Engineer: How does a nanobody grip a surface where charged aspartates, which favor water, surround a hydrophobic patch? That is the problem at this site on a ROK family protein from Nocardia.

Target: MTVLALEIGAAGFAASRVAAGIGTRDIRRIPVPADGVWDACRDLLLDVAGDDEITAVGIACPSPIDRSGGVVAPAGITQWHGGFGIVAAVRRLFPVAIVRMASDGLCLTLAE

Starting nanobody: EVQLVESGGGLVQAGGSLRLSCVASGIDVSKKAMAWYRQPPGNERDWVATIARRNRFYADSVKGRFTVSRDNAKNTLYLQMNSLEPEDTATYYCWDIRNKIWGQGTLVTVSS

Analyst: The target offers Asp43, Leu46 and Asp47 on a helix, with Gly50, Asp51, Asp52 and Phe94 in loops. The nanobody's CDR2 loop covers Leu46 and hydrogen-bonds to Asp51, while CDR3 meets the helical aspartates. Numbering is sequential along each chain. All structures and binding effects here come from computation, not experiment.

Engineer: The template, our best design so far, begins as that sequence. What does M34L+I97V+K100R do?

Analyst: It gives a large predicted loss. Ile97 in CDR3 originally rests against target Asp43 and Asp47, Lys100 grazes target Ile30, and Met34 has no stable contact. The variant has no reliable placement, so the cause is unclear.

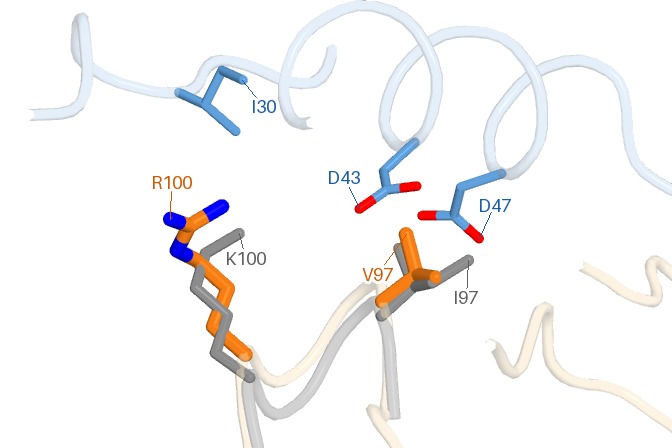
I97V and K100R near target Ile30, Asp43 and Asp47, with old side chains gray, new ones orange and target residues blue. These views use one predicted model apiece and draw its polar contacts as dashes; the description keeps to bonds found in a majority of the models.

Engineer: And K32A+A33M+F57Y+I97V?

Analyst: That outperforms the template in silico and replaces it. In CDR1, Ala33 only brushes target Asp47, whereas Met33 lies against both Leu46 and Asp47, plausibly burying more hydrophobic surface. Tyr57 keeps the ring contact with target Leu46 and Phe94, Val97 retains only Asp43, and position 32 stays off the interface. Framework Asp60 loses its salt bridge to target Arg92. No single mutation can take the credit.

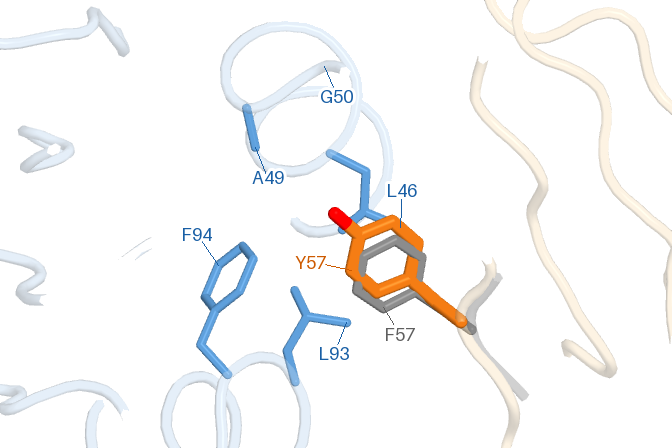
F57Y beside target Leu46 and Phe94.

Engineer: What about M33A+A52V+R53K on this new template?

Analyst: The predicted loss is large. Ala33 gives up target Leu46. In CDR2, Val52 meets target Gly50, but Lys53 touches Asp51 without arginine's salt bridge, and binder positions 53 to 55 lose their backbone hydrogen bonds to it. Either region could be responsible.

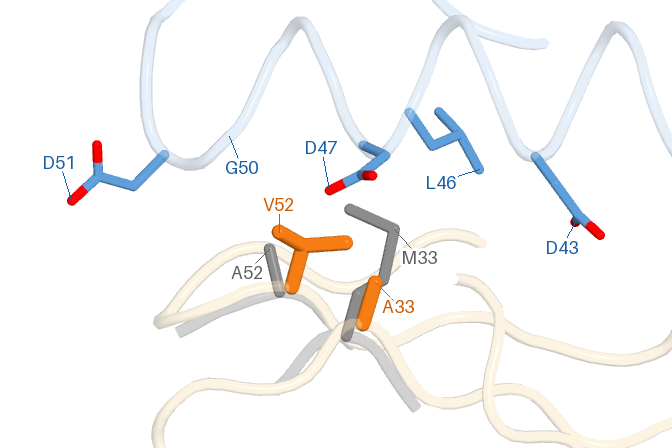
A52V and M33A near target Leu46, Asp47 and Gly50.

Engineer: How does M33Y+R53H+V97K+R98M fare?

Analyst: It underperforms badly in silico, with no dependable complex. The template's Arg53 and Arg98 pair with target Asp51 and Asp47, so removing both may cost charge complementarity. Larger residues at 33 and 97 might also crowd the helix.

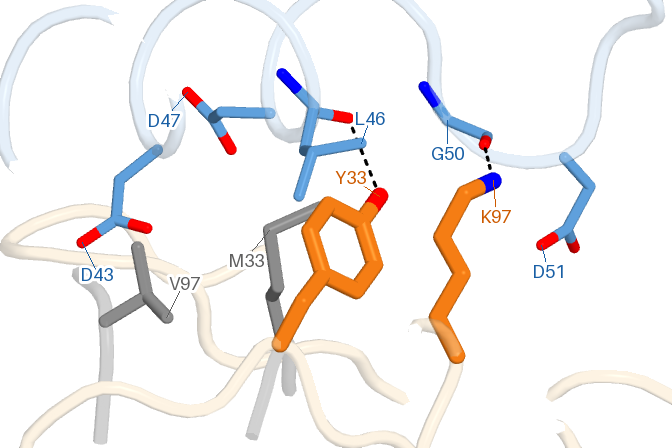
M33Y and V97K near target Asp43, Leu46 and Asp47.

Engineer: And R53Y+R54K+N55T+Y57N, all in CDR2?

Analyst: A large predicted loss follows, and the new contacts are uncertain. The replaced residues bond to the target's Asp51 loop and cover Leu46 and Phe94. Small, polar asparagine probably shields that hydrophobic pair poorly.

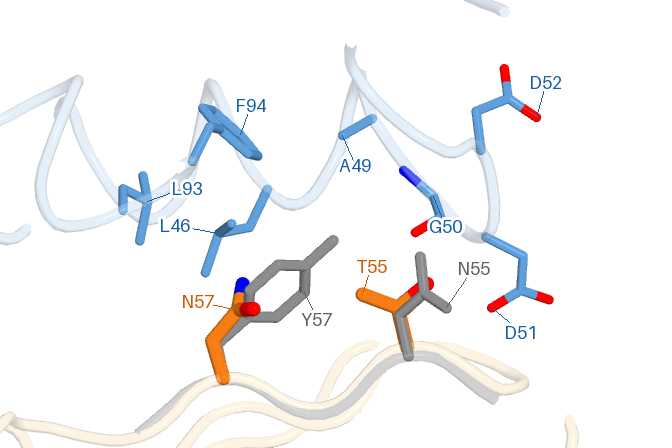
Y57N and N55T overlaid on the template's pose, near target Leu46, Asp51 and Phe94.

Engineer: What happens with A52V+R53G+K100R?

Analyst: It brings a predicted gain and becomes the template. Val52 lightly reaches target Leu46, Met33 adds target Asp43, and Arg100 makes no lasting contact. Gly53 surrenders the salt bridge and backbone bond to target Asp51, and Asn55 also lets go of that residue, though Arg54 keeps its hydrogen bonds. Glycine may let the loop settle more comfortably, but the contacts alone don't explain the gain.

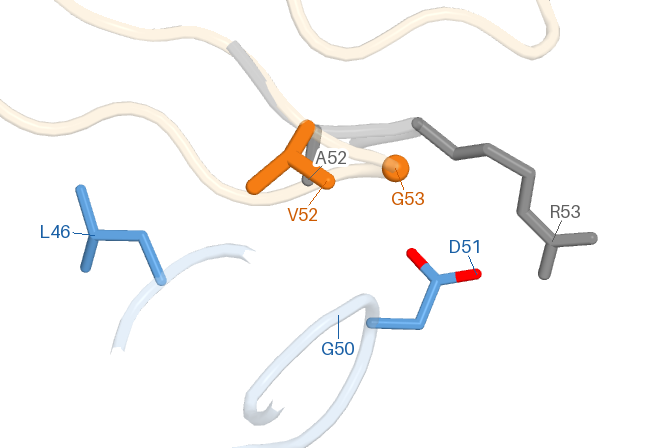
A52V and R53G beside target Leu46, Gly50 and Asp51.

Engineer: What of G53D+R54I+V97N?

Analyst: In silico it underperforms severely and finds no convincing fit. Asp53 would put negative charge near target Asp51, where the template's Arg54 hydrogen-bonds. Repulsion is plausible, though Val97's packing against target Asp43 is also at stake.

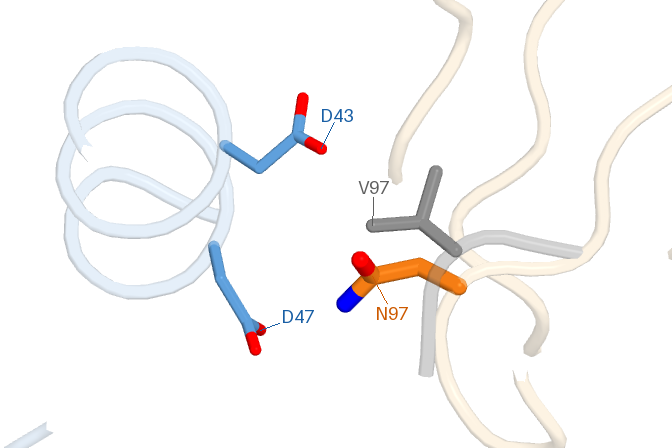
V97N overlaid on the template's pose, near target Asp43 and Asp47.

Engineer: And R54K+Y57F+V97N+R98Y?

Analyst: That is a large predicted loss, with unresolved geometry. Tyrosine cannot reproduce Arg98's salt bridge to target Asp47. Phe57 seems a less likely cause, since it covers target Leu46 and Phe94 in the starting design.

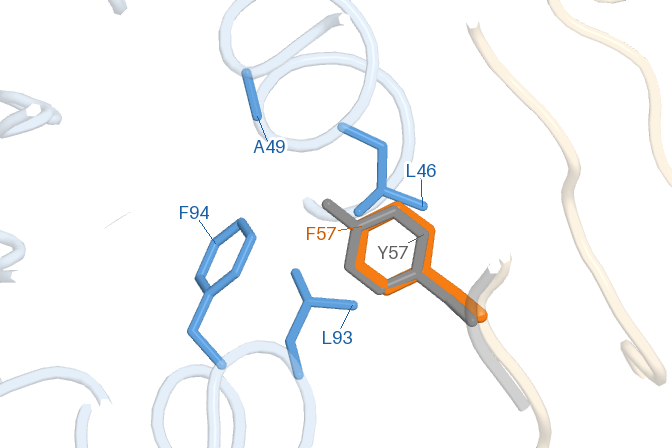
Y57F beside target Leu46 and Phe94.

Engineer: How about D28T+K31S+M33L+M34L in CDR1?

Analyst: It underperforms the template in silico. Of these positions only 33 touches the target, and leucine keeps Leu46 and Asp47 but misses Asp43, suggesting that methionine's longer reach helps. Framework Lys63 also loses a hydrogen bond to the backbone of target Arg92.

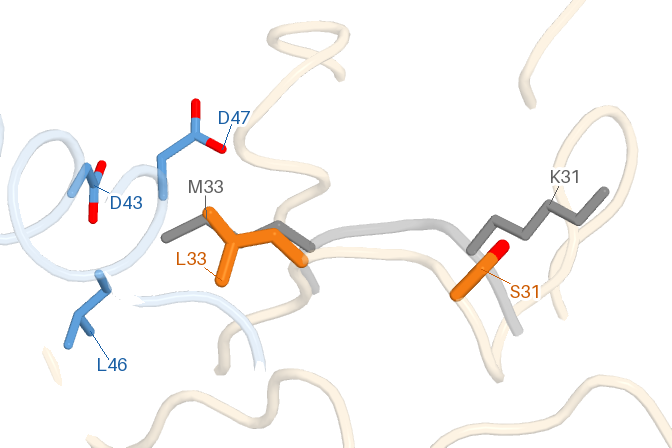
M33L and K31S with target Asp43, Leu46 and Asp47.

Engineer: What does V52S+N55H+V97H give?

Analyst: A large predicted loss. Ser52 keeps valine's light contacts, and His55 bonds to the target backbone at Asp51 instead of Gly50. His97 spreads from target Asp43 onto Asp47, while Arg98's salt bridge there disappears. The ring may be displacing a more valuable interaction.

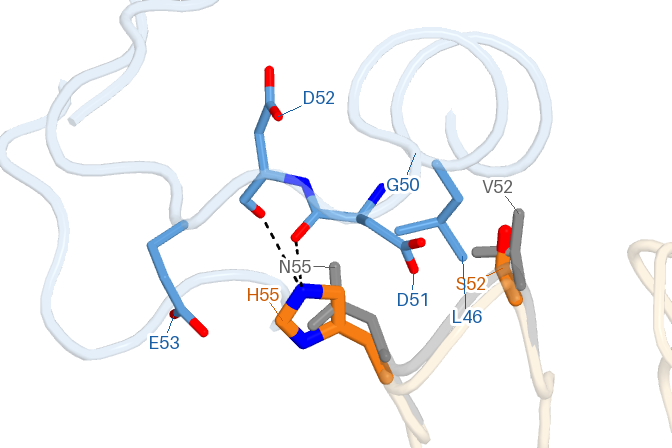
N55H and V52S near target Gly50, Asp51 and Asp52.

Engineer: And M33R+Y57F+V97N?

Analyst: It underperforms heavily in silico, without a trustworthy arrangement. Arginine might seem suited to the acidic helix, but Met33 also covers target Leu46, and Val97 rests on Asp43. Making both positions polar probably sacrifices that packing.

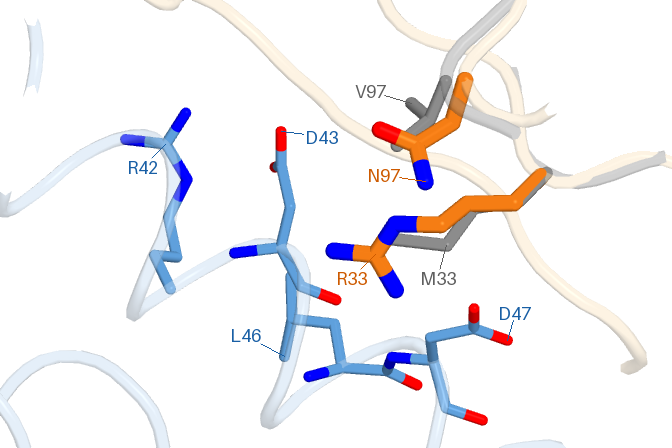
M33R and V97N overlaid on the template's pose, near target Asp43, Leu46 and Asp47.

Engineer: What about T50L+G53R+Y57V?

Analyst: The predicted loss is large, and no clear docking emerges. Thr50 and Tyr57 both sit against target Leu46 in the template. Enlarging one while shrinking the other may spoil the fit, even though both replacements are hydrophobic.

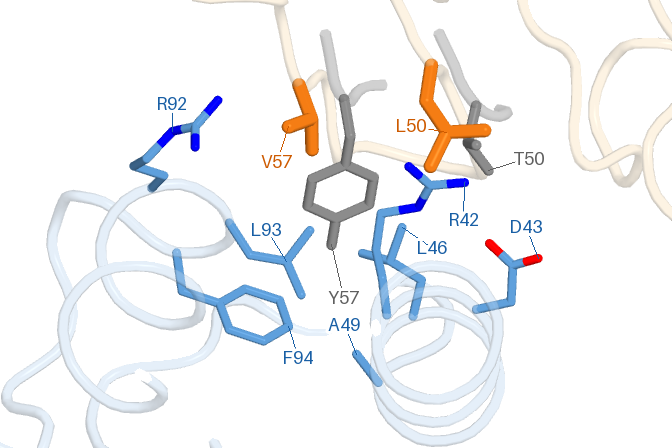
Y57V and T50L around target Leu46 and Phe94.

Engineer: How does R54A+N55T+Y57F+W95Y compare?

Analyst: It underperforms by a wide margin in silico and cannot be placed reliably. The template's Arg54 and Asn55 bond to the target backbone from Gly50 to Asp52, while Trp95 only skims Asp43. Disrupting those loop bonds is a reasonable suspect.

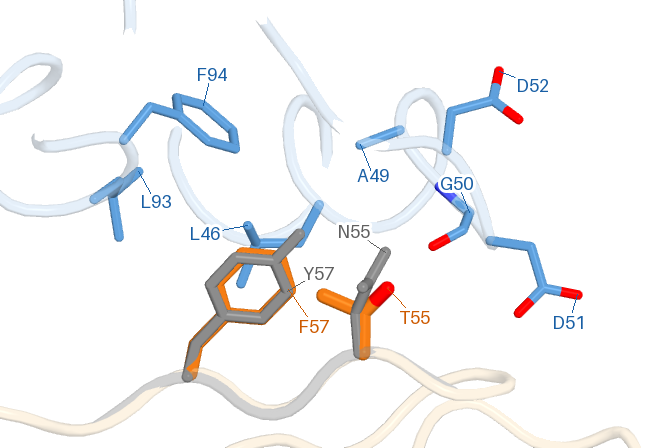
Y57F and N55T overlaid on the template's pose, near target Gly50, Asp52 and Phe94.

Engineer: And A32S+M33L+V52L?

Analyst: These give a large predicted loss, with no settled binding mode. Val52 sits close to target Leu46, Gly50 and Asp51, where leucine might be too bulky. Replacing Met33 could also weaken the helix contact.

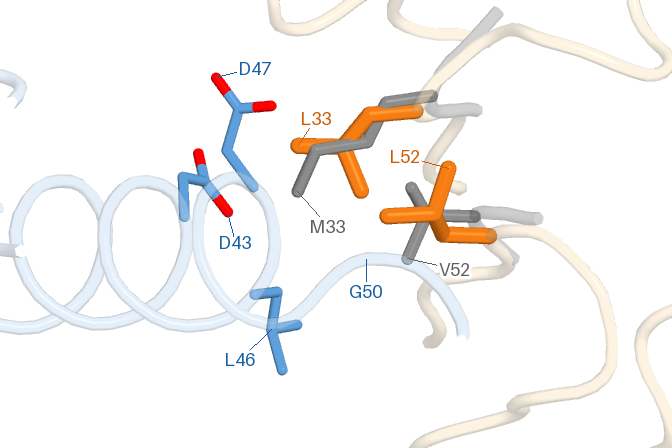
M33L and V52L near target Leu46, Asp47 and Gly50.

Engineer: What comes of G53N+R54Q+V97H?

Analyst: It greatly underperforms in silico, leaving its contacts undefined. It removes glycine's flexibility and a positive charge near target Asp51, and puts a ring where Val97 meets target Asp43. Any of these could matter.

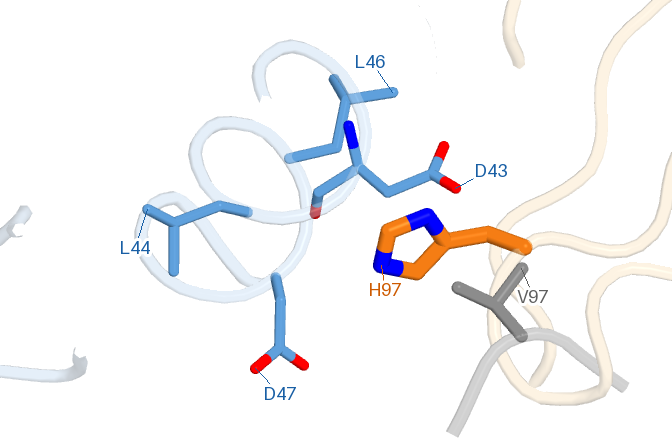
V97H beside target Asp43 and Asp47.

Engineer: And M33L+T50I+G53Q+R54Y?

Analyst: The result is a large predicted loss with no credible orientation. Met33 and Thr50 normally cover target Leu46, and Arg54 holds target Asp51, so packing and hydrogen bonding may suffer together.

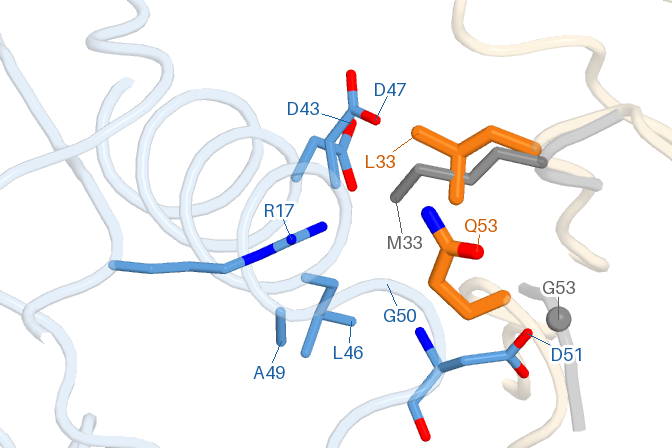
M33L and G53Q overlaid on the template's pose, near target Leu46, Asp47 and Asp51.

Engineer: What does A32G+V52A+G53R+V97I do?

Analyst: It underperforms sharply in silico. Arg53 regains its salt bridge to target Asp51, Ile97 keeps Asp43, and framework Tyr37 picks up target Asp39 and Asp43. However, Ala52 loses target Leu46, Met33 loses Asp43, and Asn55 and Lys63 drop their bonds to target Gly50 and Arg92. The added charge pair apparently cannot compensate.

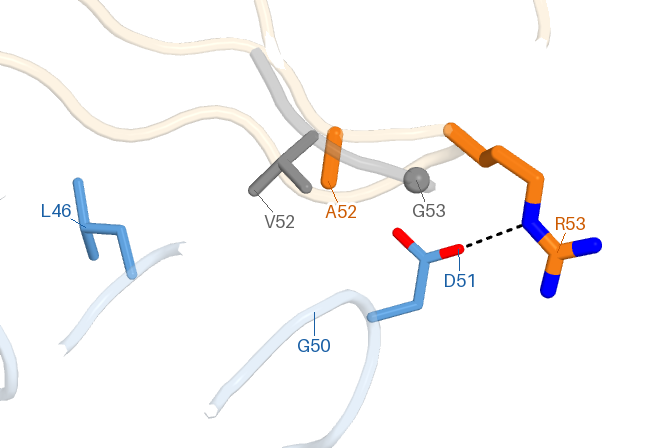
V52A and G53R beside target Leu46, Gly50 and Asp51.

Engineer: Which design is best overall?

Analyst: The one carrying K32A+A33M+A52V+R53G+F57Y+I97V+K100R. It shows a large predicted gain over the start, with moderate confidence in its modelled interface.

Final nanobody: EVQLVESGGGLVQAGGSLRLSCVASGIDVSKAMMAWYRQPPGNERDWVATIVGRNRYYADSVKGRFTVSRDNAKNTLYLQMNSLEPEDTATYYCWDVRNRIWGQGTLVTVSS

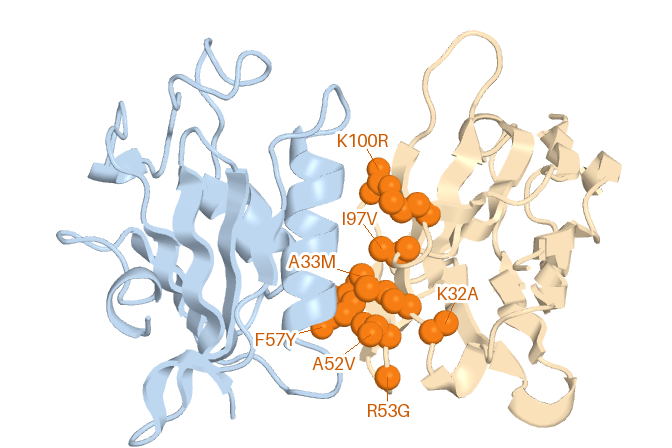
The whole complex, with the target pale blue, the binder pale orange and mutated side chains as orange spheres.

Engineer: So what does this target want from a binder?

Analyst: The predictions favor nonpolar packing along the helix, with polar bonds around it. That means a long, flexible Met33, a small Thr50 and an aromatic residue at 57 around target Leu46, plus a compact Val97 against target Asp43. Arg98 supplies positive charge for target Asp47. Arg54 and Asn55 hydrogen-bond to the target loop's backbone, preceded by a modest Val52 and a flexible Gly53. Framework Tyr37 and Trp47 meet target Arg42, while Asp60 and Lys63 meet target Arg92.

The predictions disfavor polar residues at 97, losing the ring at 57, replacing Arg54, Asn55 or Arg98, and adding positive charge at the expense of packing. Because the mutations come in groups, each of these preferences remains an inference.